An antibody Fv against a Streptomyces phosphopantetheine-binding protein

A helix-borne phenylalanine, set among acidic side chains, was the most distinctive residue of this site on the phosphopantetheine-binding protein from Streptomyces aureocirculatus. All structures and all changes in binding described here came from computation, and none was measured.

Target sequence: GAARAYVPPSTPQEQQLCDLVAQVLKVERVGMSDDFFDLGGDSLLATRLASRIGKTLGAGVPIRAVFEADDIAALARTVRNASSTRRPKLRRISRSAPTG

Starting Fv: VH: QVQLQQSDAELVKPGASVKISCKASGYTFTKKRIHWAKQKPEQGLEWIGYIHPRNGDTKYNEKFKGKATLTADKSSSTAYMQLNSLTSEDSAVYFCKRGIIDHWGQGTTLTVSS VL: DIQMTQSPASLSVSVGETVTITCRASENVGLDLAWYQQKQGKSPQLLVYALSVLDDGVPSRFSGSGSGTQYSLKINSLQSEDFGSYYCQHDSGKQGTFGGGTRLEIK

Co-folded model of the target and the binder:
């Protein structure tokens, strides 16, 4: 079959995700159109990737999302959506009351 | 919504060939492998092989080499399995399946009757 | 290719009992193991993937485990809707070997 064309990440978050995937898979470079499992991913590595996304990117994605993503671009959208729904509740405990 | 719609049941004579289809919708067809499995009545599932629609790459269970041929048509988002030189041992329900642990077609019943 | 040997082939149990179904692989498959439930006349339905992760909507009474070459599906407090056939699968995305299946019946 034909080699898959490289599609570079276009945002800082996409770059971070591609780097994490490359680290987990121990490959030199991961593009947005790549499929995690075509690059040598398996269930163990998918579990590690989901954990690393949570720790490094602050996005709680379920392991299932790694399996369901058509490519890294799809996974990036899931990561972006998980990040944008995270509430800044921790900042509320540092809020000073003007009267008190 | 991901769907895999398989072709209707087939009744065929021994020695003939048949082509079963699996039409995909709800995702980008070229991004995931399509696997096929065989299930004879009251027996277990047997993995036949896969095709990756992006480039046509296939892998077959050795038992099915020469029996099954897997193809895909990108323009119609449809995967096909052709079964050759049919015998009564080929009578079974055949399933297509997307990806590793993913959506299944509804099954296609093949009856080979002499 | 990897072979999967599933046992028992059939099992008769009562509602409320705990059931364990076992698969042995010809070599260590790591986390590339899934479990399916199949009702008569239906397509298989995913229960467990990545060895021990329950699919969405699967009751917590189901659990998957394993190490080395031996893998298990456990059903605690069996319910009437749990009767049917169960299959393990080694699914690496590039190979999809199934176990022979286990028929779980009411007794």
């Amino acid at each position: 079959g034909a080699a898959r064309a490289y599609v570079p990440p276009s945002t800082p978050q996409e770059q971070q995700l591609c780097d994490l995937v490359a680290q987990v898979l121990k490959v030199e470079r991961v593009g947005m159109s790549d499929d995690f499992f075509d690059l040598g991913g398996d269930s163990l590595l998918a579990t590690r990737l989901a954990s690393r996304i949570g720790k490094t990117l602050g996005a709680g994605v379920p392991i299932r999302a790694v399996f369901e993503a058509d490519d890294i671009a799809a996974l990036a959208r899931t990561v972006r959506n998980a990040s944008s729904t995270r509430r800044p509740k921790l900042r509320r405990i540092s809020r000073s009351a003007p009267t008190g | 919504q991901v769907q895999l719609q398989q072709s209707d049941a087939e009744l065929v004579k021994p020695g003939a060939s048949v082509k079963i289809s699996c039409k995909a919708s709800g995702y980008t067809f070229t991004k995931k492998r399509i696997h096929w499995a065989k299930q004879k009545p009251e027996q277990g599932l047997e993995w036949i092989g896969y095709i990756h629609p992006r480039n046509g790459d296939t892998k077959y269970n050795e038992k099915f080499k020469g029996k099954a041929t897997l193809t895909a048509d990108k323009s119609s988002s449809t995967a096909y399995m052709q079964l050759n030189s049919l015998t009564s041992e080929d009578s079974a329900v055949y399933f297509c399946k997307r990806g590793i642990i993913d959506h299944w077609g509804q099954g296609t019943t093949l009856t080979v009757s002499s | 290719d990897i072979q999967m040997t599933q046992s028992p082939a059939s099992l008769s149990v009562s509602v409320g009992e705990t059931v364990t179904i076992t698969c042995r692989a010809s070599e260590n498959v790591g986390l590339d193991l899934a479990w399916y439930q199949q009702k008569q006349g239906k397509s298989p339905q995913l229960l467990v993937y990545a060895l021990s992760v329950l699919d969405d909507g699967v009751p917590s009474r189901f659990s998957g485990s394993g190490s080395g070459t031996q893998y298990s599906l456990k059903i605690n407090s069996l319910q009437s809707e749990d009767f049917g056939s169960y299959y393990c699968q080694h699914d690496s995305g590039k190979q999809g070997t199934f176990g022979g299946g286990t028929r779980l019946e009411i007794k």

Residues were numbered sequentially along each chain, without an antibody numbering scheme. Binder residues are labelled heavy or light, and all others belong to the target.

In the starting model, the phenylalanine, Phe67, lay against heavy Ile100 and Ile101 of CDR-H3 and light Tyr49 of the framework. Heavy Ile100 also touched Phe37. Basic residues faced the target's acids: heavy Lys31 paired with Asp71, heavy Lys32 with Asp35, and heavy Arg33 and Arg54 with Asp38. Light Leu31 and Asp32 met Ser43, while light Asp55 paired with Arg64.

With heavy R54H/light D32Q installed, the first mutant was predicted to be an inferior binder to the starting design. In CDR-H2, heavy Arg54 had formed a salt bridge with Asp38 while sitting near the like-charged Arg4. Histidine gave up the bridge, rested against Arg4 and hydrogen-bonded to the Ala2 backbone. In CDR-L1, glutamine replaced an unfavorable approach to Asp42 with a hydrogen bond, but lost the aspartate's bonds to Ser43. The lost polar contacts may have outweighed the relief of repulsion.

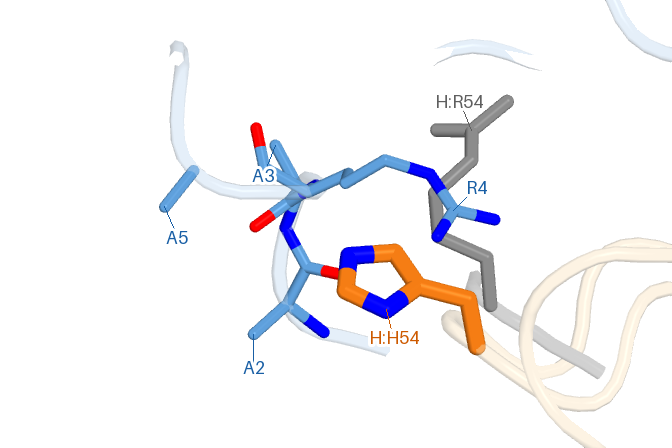
Heavy R54H near target Ala2 and Arg4, with the old side chain gray, the new one orange and target residues blue. Only one of the repeated predictions is pictured each time, with dashes for its possible hydrogen bonds; a bond that most other predictions lack is treated as absent in the text.

When light L31I was adopted, the target was expected to be held more weakly. Isoleucine at this CDR-L1 position touched Ser43 and Leu44 just as leucine had, and heavy Arg54 gained contact with Arg4. The contacts did not explain the decline, although branching closer to the backbone might have suited the loop less well.

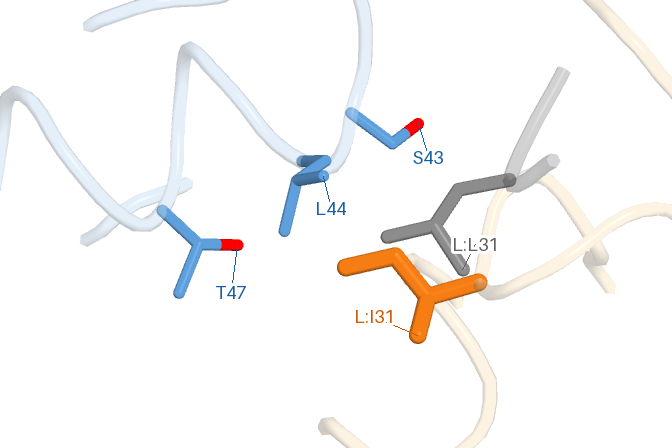
Light L31I beside target Ser43, Leu44 and Thr47.

Swapping in heavy K32L left a far weaker predicted binder, and the complex could no longer be modelled reliably. This CDR-H1 lysine had bridged to Asp35, hydrogen-bonded to the backbone of Phe67 and Ala69, and lain against Asp70. Leucine has neither a charge nor a side-chain donor, so it probably left this cluster of oxygens without a partner. As the only substitution present, it marked the lysine as a likely anchor.

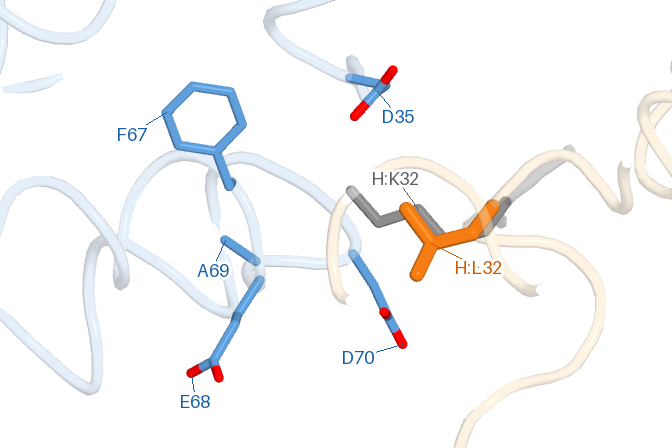
Heavy K32L with target Asp35, Phe67, Ala69 and Asp70.

For light D32Y/Y49V, predicted affinity showed no real departure from the best design so far, still the starting Fv. Light Tyr32 hydrogen-bonded to Asp42 and lay against it and Leu44, replacing both the charge repulsion and the bonds to Ser43. Light Val49 kept contact with Phe67 and touched Ser43, but lost the tyrosine's packing and backbone hydrogen bond at Arg64. The Fv shifted on the target, and gains may have offset losses. Neither substitution was kept.

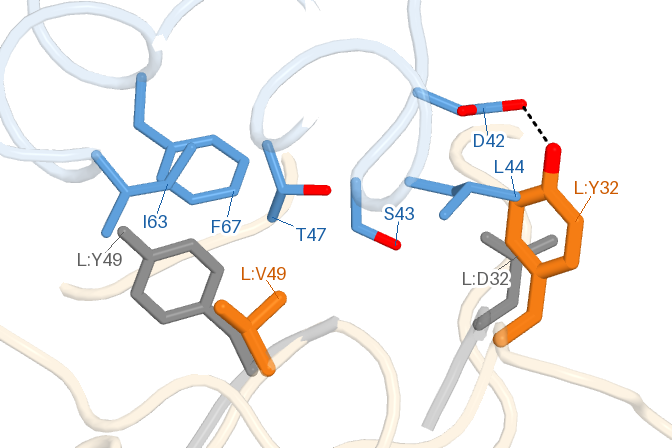
Light D32Y/Y49V among target Asp42, Ser43, Leu44, Ile63 and Phe67.

The heavy D57L/light D56R change decreased the computed affinity. Heavy position 57, in CDR-H2, had no lasting contact with the target as either residue. In CDR-L2, light Asp56 had only grazed Arg64. Arginine there reached Glu68 for a salt bridge, but also brought a positive charge close to Arg64. That repulsion may have cancelled the benefit, though an indirect cost from the heavy substitution remained possible.

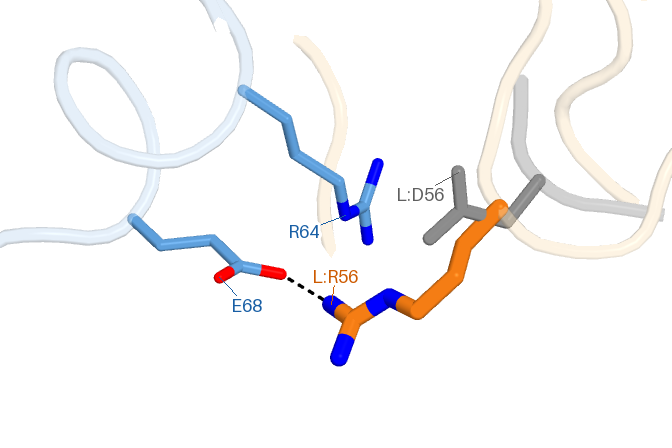
Light D56R with target Arg64 and Glu68.

For heavy D57R/light Y49H, predicted binding worsened greatly. No dependable binding geometry emerged, so the new contacts could not be read. Light Tyr49 had covered Arg64 and Phe67 and bonded to the Arg64 backbone, which a shorter, more polar histidine might not reproduce. Yet valine had been tolerated there alongside light D32Y, and both mutants altering heavy Asp57 had now declined, so the cause stayed open.

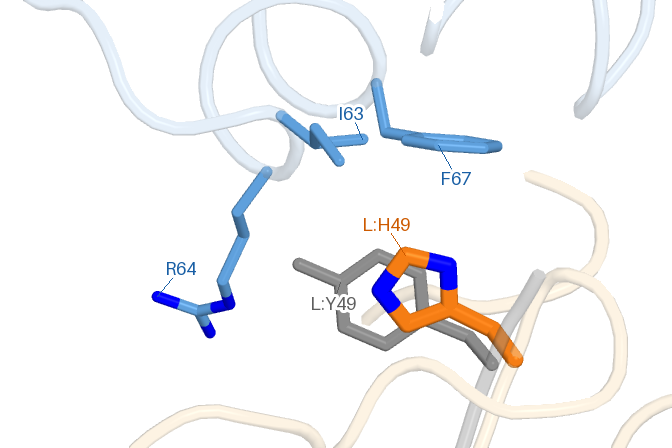
Light Y49H near target Ile63, Arg64 and Phe67.

Carrying heavy I101P/light D32N, the Fv proved an inferior binder in the prediction. Heavy Pro101 touched Glu68 instead of Phe67. Light Asn32 looked favorable locally, retaining the bonds to Ser43 and adding one to Asp42. However, the Fv moved: heavy Lys31 lost Asp71, and heavy Lys32 lost Asp35 and the Ala69 backbone. Disruption of these CDR-H1 contacts plausibly outweighed any local gain.

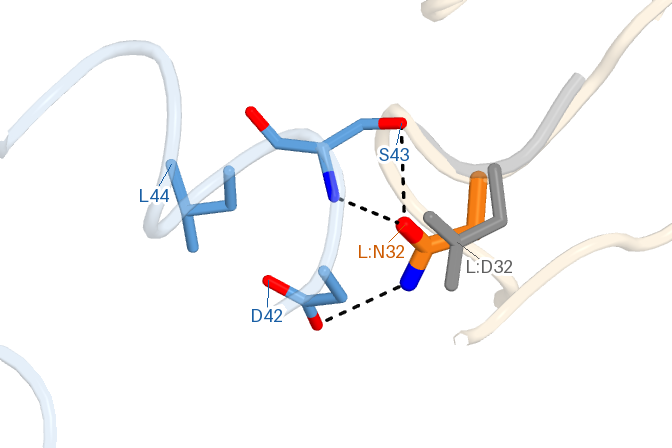
Light D32N beside target Asp42, Ser43 and Leu44.

With heavy K31N/I101Y, the target was expected to be held far more weakly, and the Fv found no trustworthy placement. Heavy Lys31 had lain against Asp70 and paired with Asp71, a salt bridge that neutral asparagine cannot make. Tyrosine meanwhile added bulk where heavy Ile101 had met Phe67. Lost charge pairing, crowding or both could have been responsible.

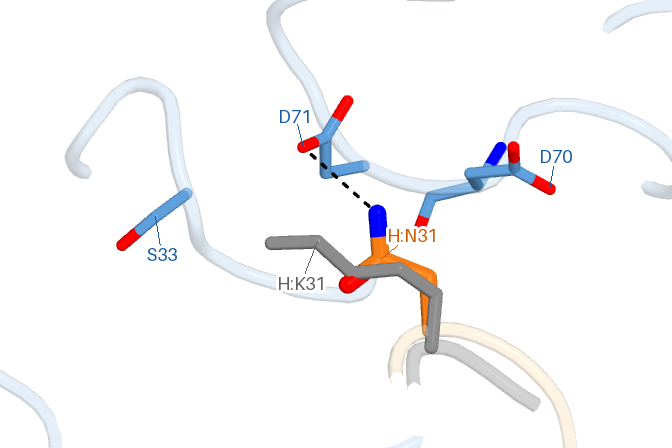
Heavy K31N near target Ser33, Asp70 and Asp71.

Exchanging two residues for methionine, heavy I101M/light Y49M, gave a weaker predicted binder. Heavy Met101 still touched Phe67. Light Met49 stayed against Arg64 but lost both Phe67 and the backbone hydrogen bond. Flexible side chains may have enclosed the phenylalanine less well than the stiffer isoleucine and tyrosine. The starting Fv remained the best design so far.

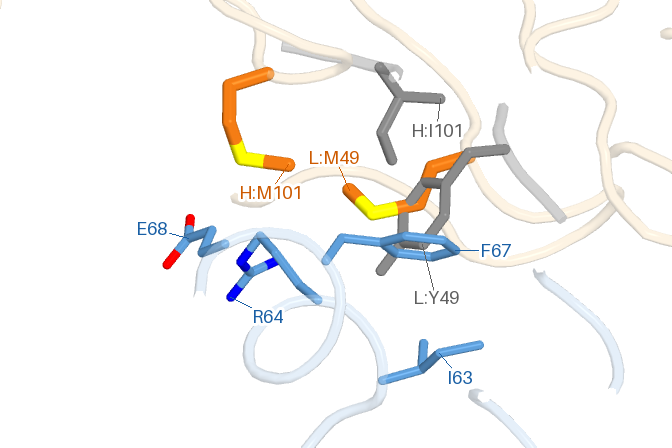
Heavy I101M/light Y49M around target Arg64 and Phe67.

For heavy I100P, the computed affinity was an improvement over the best design so far. Proline lay against Phe37 and Phe67, as isoleucine had, and the new contacts appeared elsewhere. Heavy Arg98 formed a salt bridge with Glu68, heavy His103 hydrogen-bonded to the same glutamate, and heavy Thr28 bonded to Asp70. Proline restricts the backbone and may have settled CDR-H3 into a shape that presented its polar residues better. The substitution was carried forward.

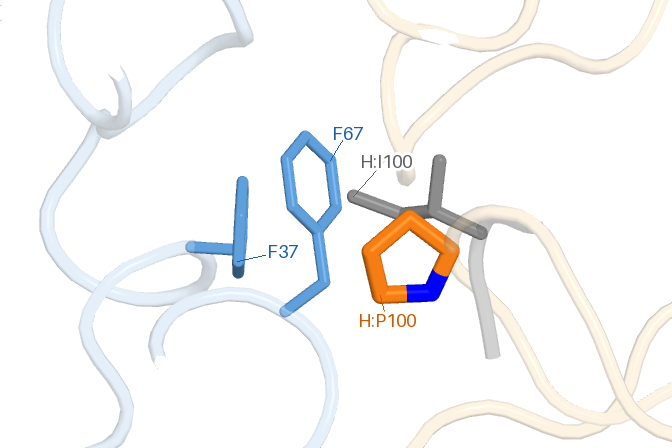
Heavy I100P against target Phe37 and Phe67.

On this new background, heavy T28Y/light D32S sharply decreased the predicted affinity. Heavy Thr28, in CDR-H1, had hydrogen-bonded to Asp70 through both backbone and side chain, whereas tyrosine merely leaned on it. Light Ser32 only skimmed Asp42, Ser43 and Leu44, losing the aspartate's bonds to Ser43. Heavy Arg98 also lost a salt bridge to Asp70. Light Asp91 picked up a bond to Ser43, apparently too little to compensate for losses on both chains.

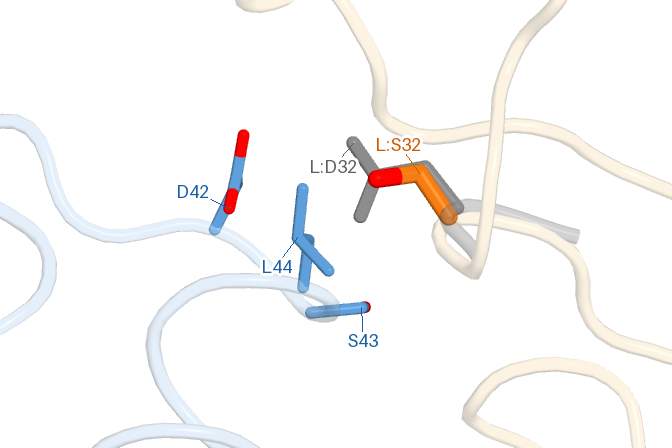
Light D32S near target Asp42, Ser43 and Leu44.

With heavy D102N/light D55P, modelled binding worsened. Both aspartates, in CDR-H3 and CDR-L2, had formed salt bridges with Arg64, and neither replacement kept a steady contact with the target. Light Asp56 stepped in to pair with the arginine, but hydrogen bonds from heavy Thr28 to Asp70 and from heavy Lys32 to the Phe67 backbone were lost. Arg64 seemed better served by its original acidic partners.

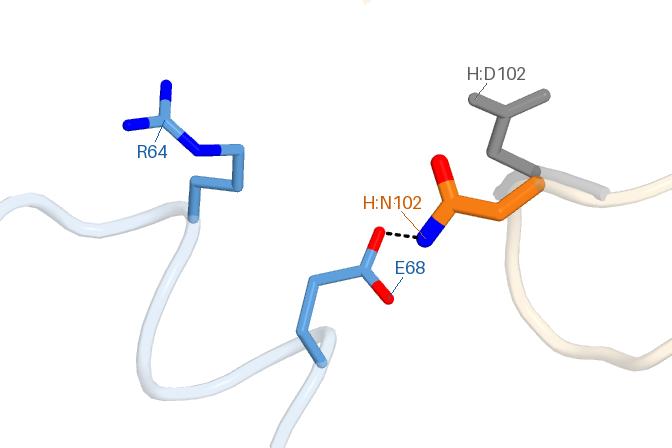
Heavy D102N with target Arg64 and Glu68.

Once heavy H52Y/light D55E was installed, the Fv was predicted to be a much poorer binder. Heavy His52, in CDR-H2, had rested on Asp38 and hydrogen-bonded to it, while the larger tyrosine hardly reached Asp35 or Asp38. Heavy Arg98 lost its bridge to Asp70. Light Glu55 preserved the salt bridge with Arg64, so the contacts pointed toward the heavy substitution.

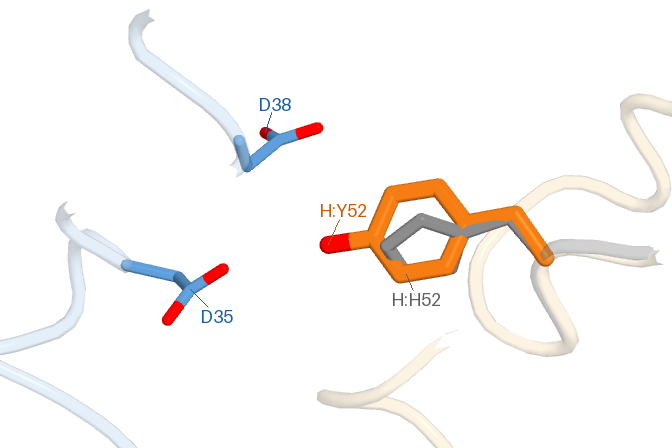
Heavy H52Y beside target Asp35 and Asp38.

With light D55E adopted alone, the target was expected to be held about as tightly as by the best design so far. Glutamate kept the Arg64 salt bridge and added some packing against that residue, suggesting that either acid could serve. This implicated heavy H52Y, alone or in combination, in the preceding decline. The glutamate was not retained.

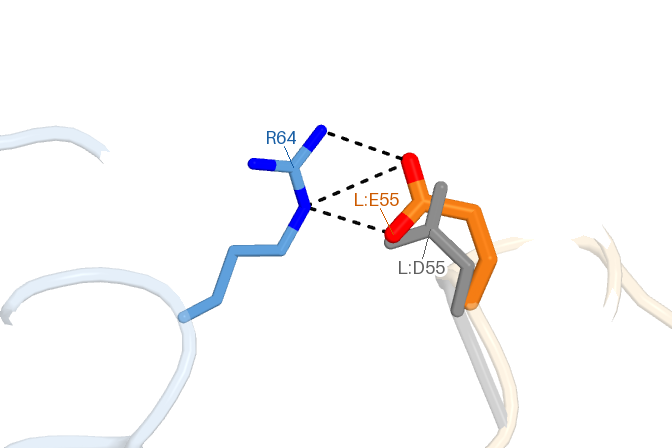
Light D55E with target Arg64.

Swapping in heavy P100R/light D91Y produced a stronger predicted binder. Heavy Arg100 stayed against Phe37, though it no longer touched Phe67 in this model. In CDR-L3, light Asp91 had lacked a steady partner, whereas tyrosine hydrogen-bonded to Ser43 and set its ring against Phe67. The pair also made the Fv less negative opposite an acidic surface. These effects probably outweighed a new close approach of heavy Asp102 to Glu68, but the two substitutions were not tested separately. Both were carried forward.

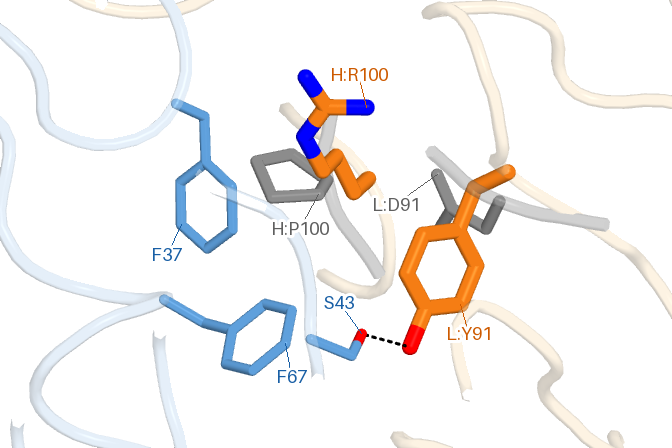
Heavy P100R/light D91Y with target Phe37, Ser43 and Phe67.

For heavy H52Y/light K94F, predicted affinity rose above that of the best design so far. Heavy Tyr52 now kept the histidine's hydrogen bond to Asp38, lay against that residue and also bonded to Arg4. Light Phe94, in CDR-L3, reached Phe37, where lysine had made no lasting contact. The tyrosine's different behavior suggested that its fit depended on the surrounding substitutions, and the gain could also have come mainly from the new aromatic contact. Both were kept.

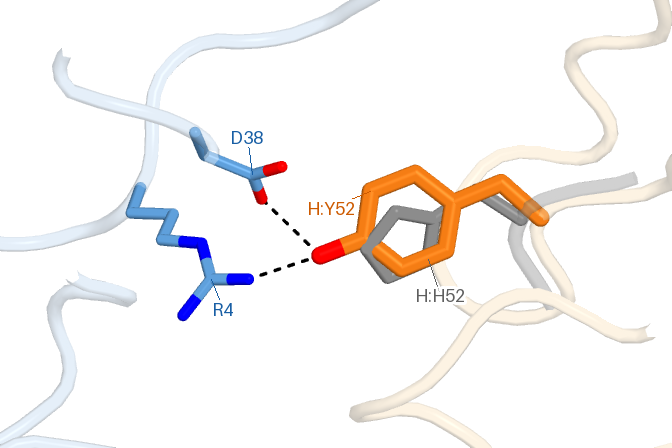
Heavy H52Y with target Arg4 and Asp38.

This last mutant was the best overall and was predicted to bind far better than the starting Fv. It carried heavy H52Y/I100R and light D91Y/K94F. Its interface was modelled with confidence, with heavy Arg100 touching both phenylalanines.

Final Fv: VH: QVQLQQSDAELVKPGASVKISCKASGYTFTKKRIHWAKQKPEQGLEWIGYIYPRNGDTKYNEKFKGKATLTADKSSSTAYMQLNSLTSEDSAVYFCKRGRIDHWGQGTTLTVSS VL: DIQMTQSPASLSVSVGETVTITCRASENVGLDLAWYQQKQGKSPQLLVYALSVLDDGVPSRFSGSGSGTQYSLKINSLQSEDFGSYYCQHYSGFQGTFGGGTRLEIK

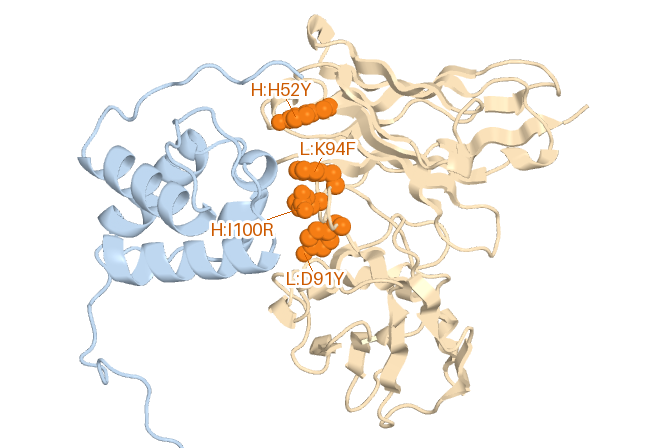
The whole final complex, with the target pale blue, the binder pale orange and side chains that differ from the start as orange spheres.

The predictions favored a binder that enclosed Phe37 and Phe67 while matching the charges around them. Heavy Ile101 and light Tyr49, Tyr91 and Phe94 supplied nonpolar and aromatic surfaces, and heavy position 100 accommodated isoleucine, proline or arginine against Phe37. The clearest requirement was heavy Lys32, serving Asp35 and the nearby backbone. The best model also placed basic side chains at heavy 31, 33 and 98, opposite Asp71, Asp38 and Glu68, with hydrogen-bond donors at heavy 28 and 52 for Asp70 and Asp38. Arg64 was best met by acids at heavy 102 and light 55, and Ser43 by hydrogen-bonding groups at light 32 and 91.

The predictions argued against leucine at heavy 32 and isoleucine at light 31. Less certainly, because the evidence came from paired substitutions, they disfavored removing the acids around Arg64, placing a positive charge beside it, replacing heavy Ile101, or giving up the hydrogen bonds to Asp70. Relieving the repulsion between light Asp32 and Asp42 never yielded a better predicted binder in the combinations tried.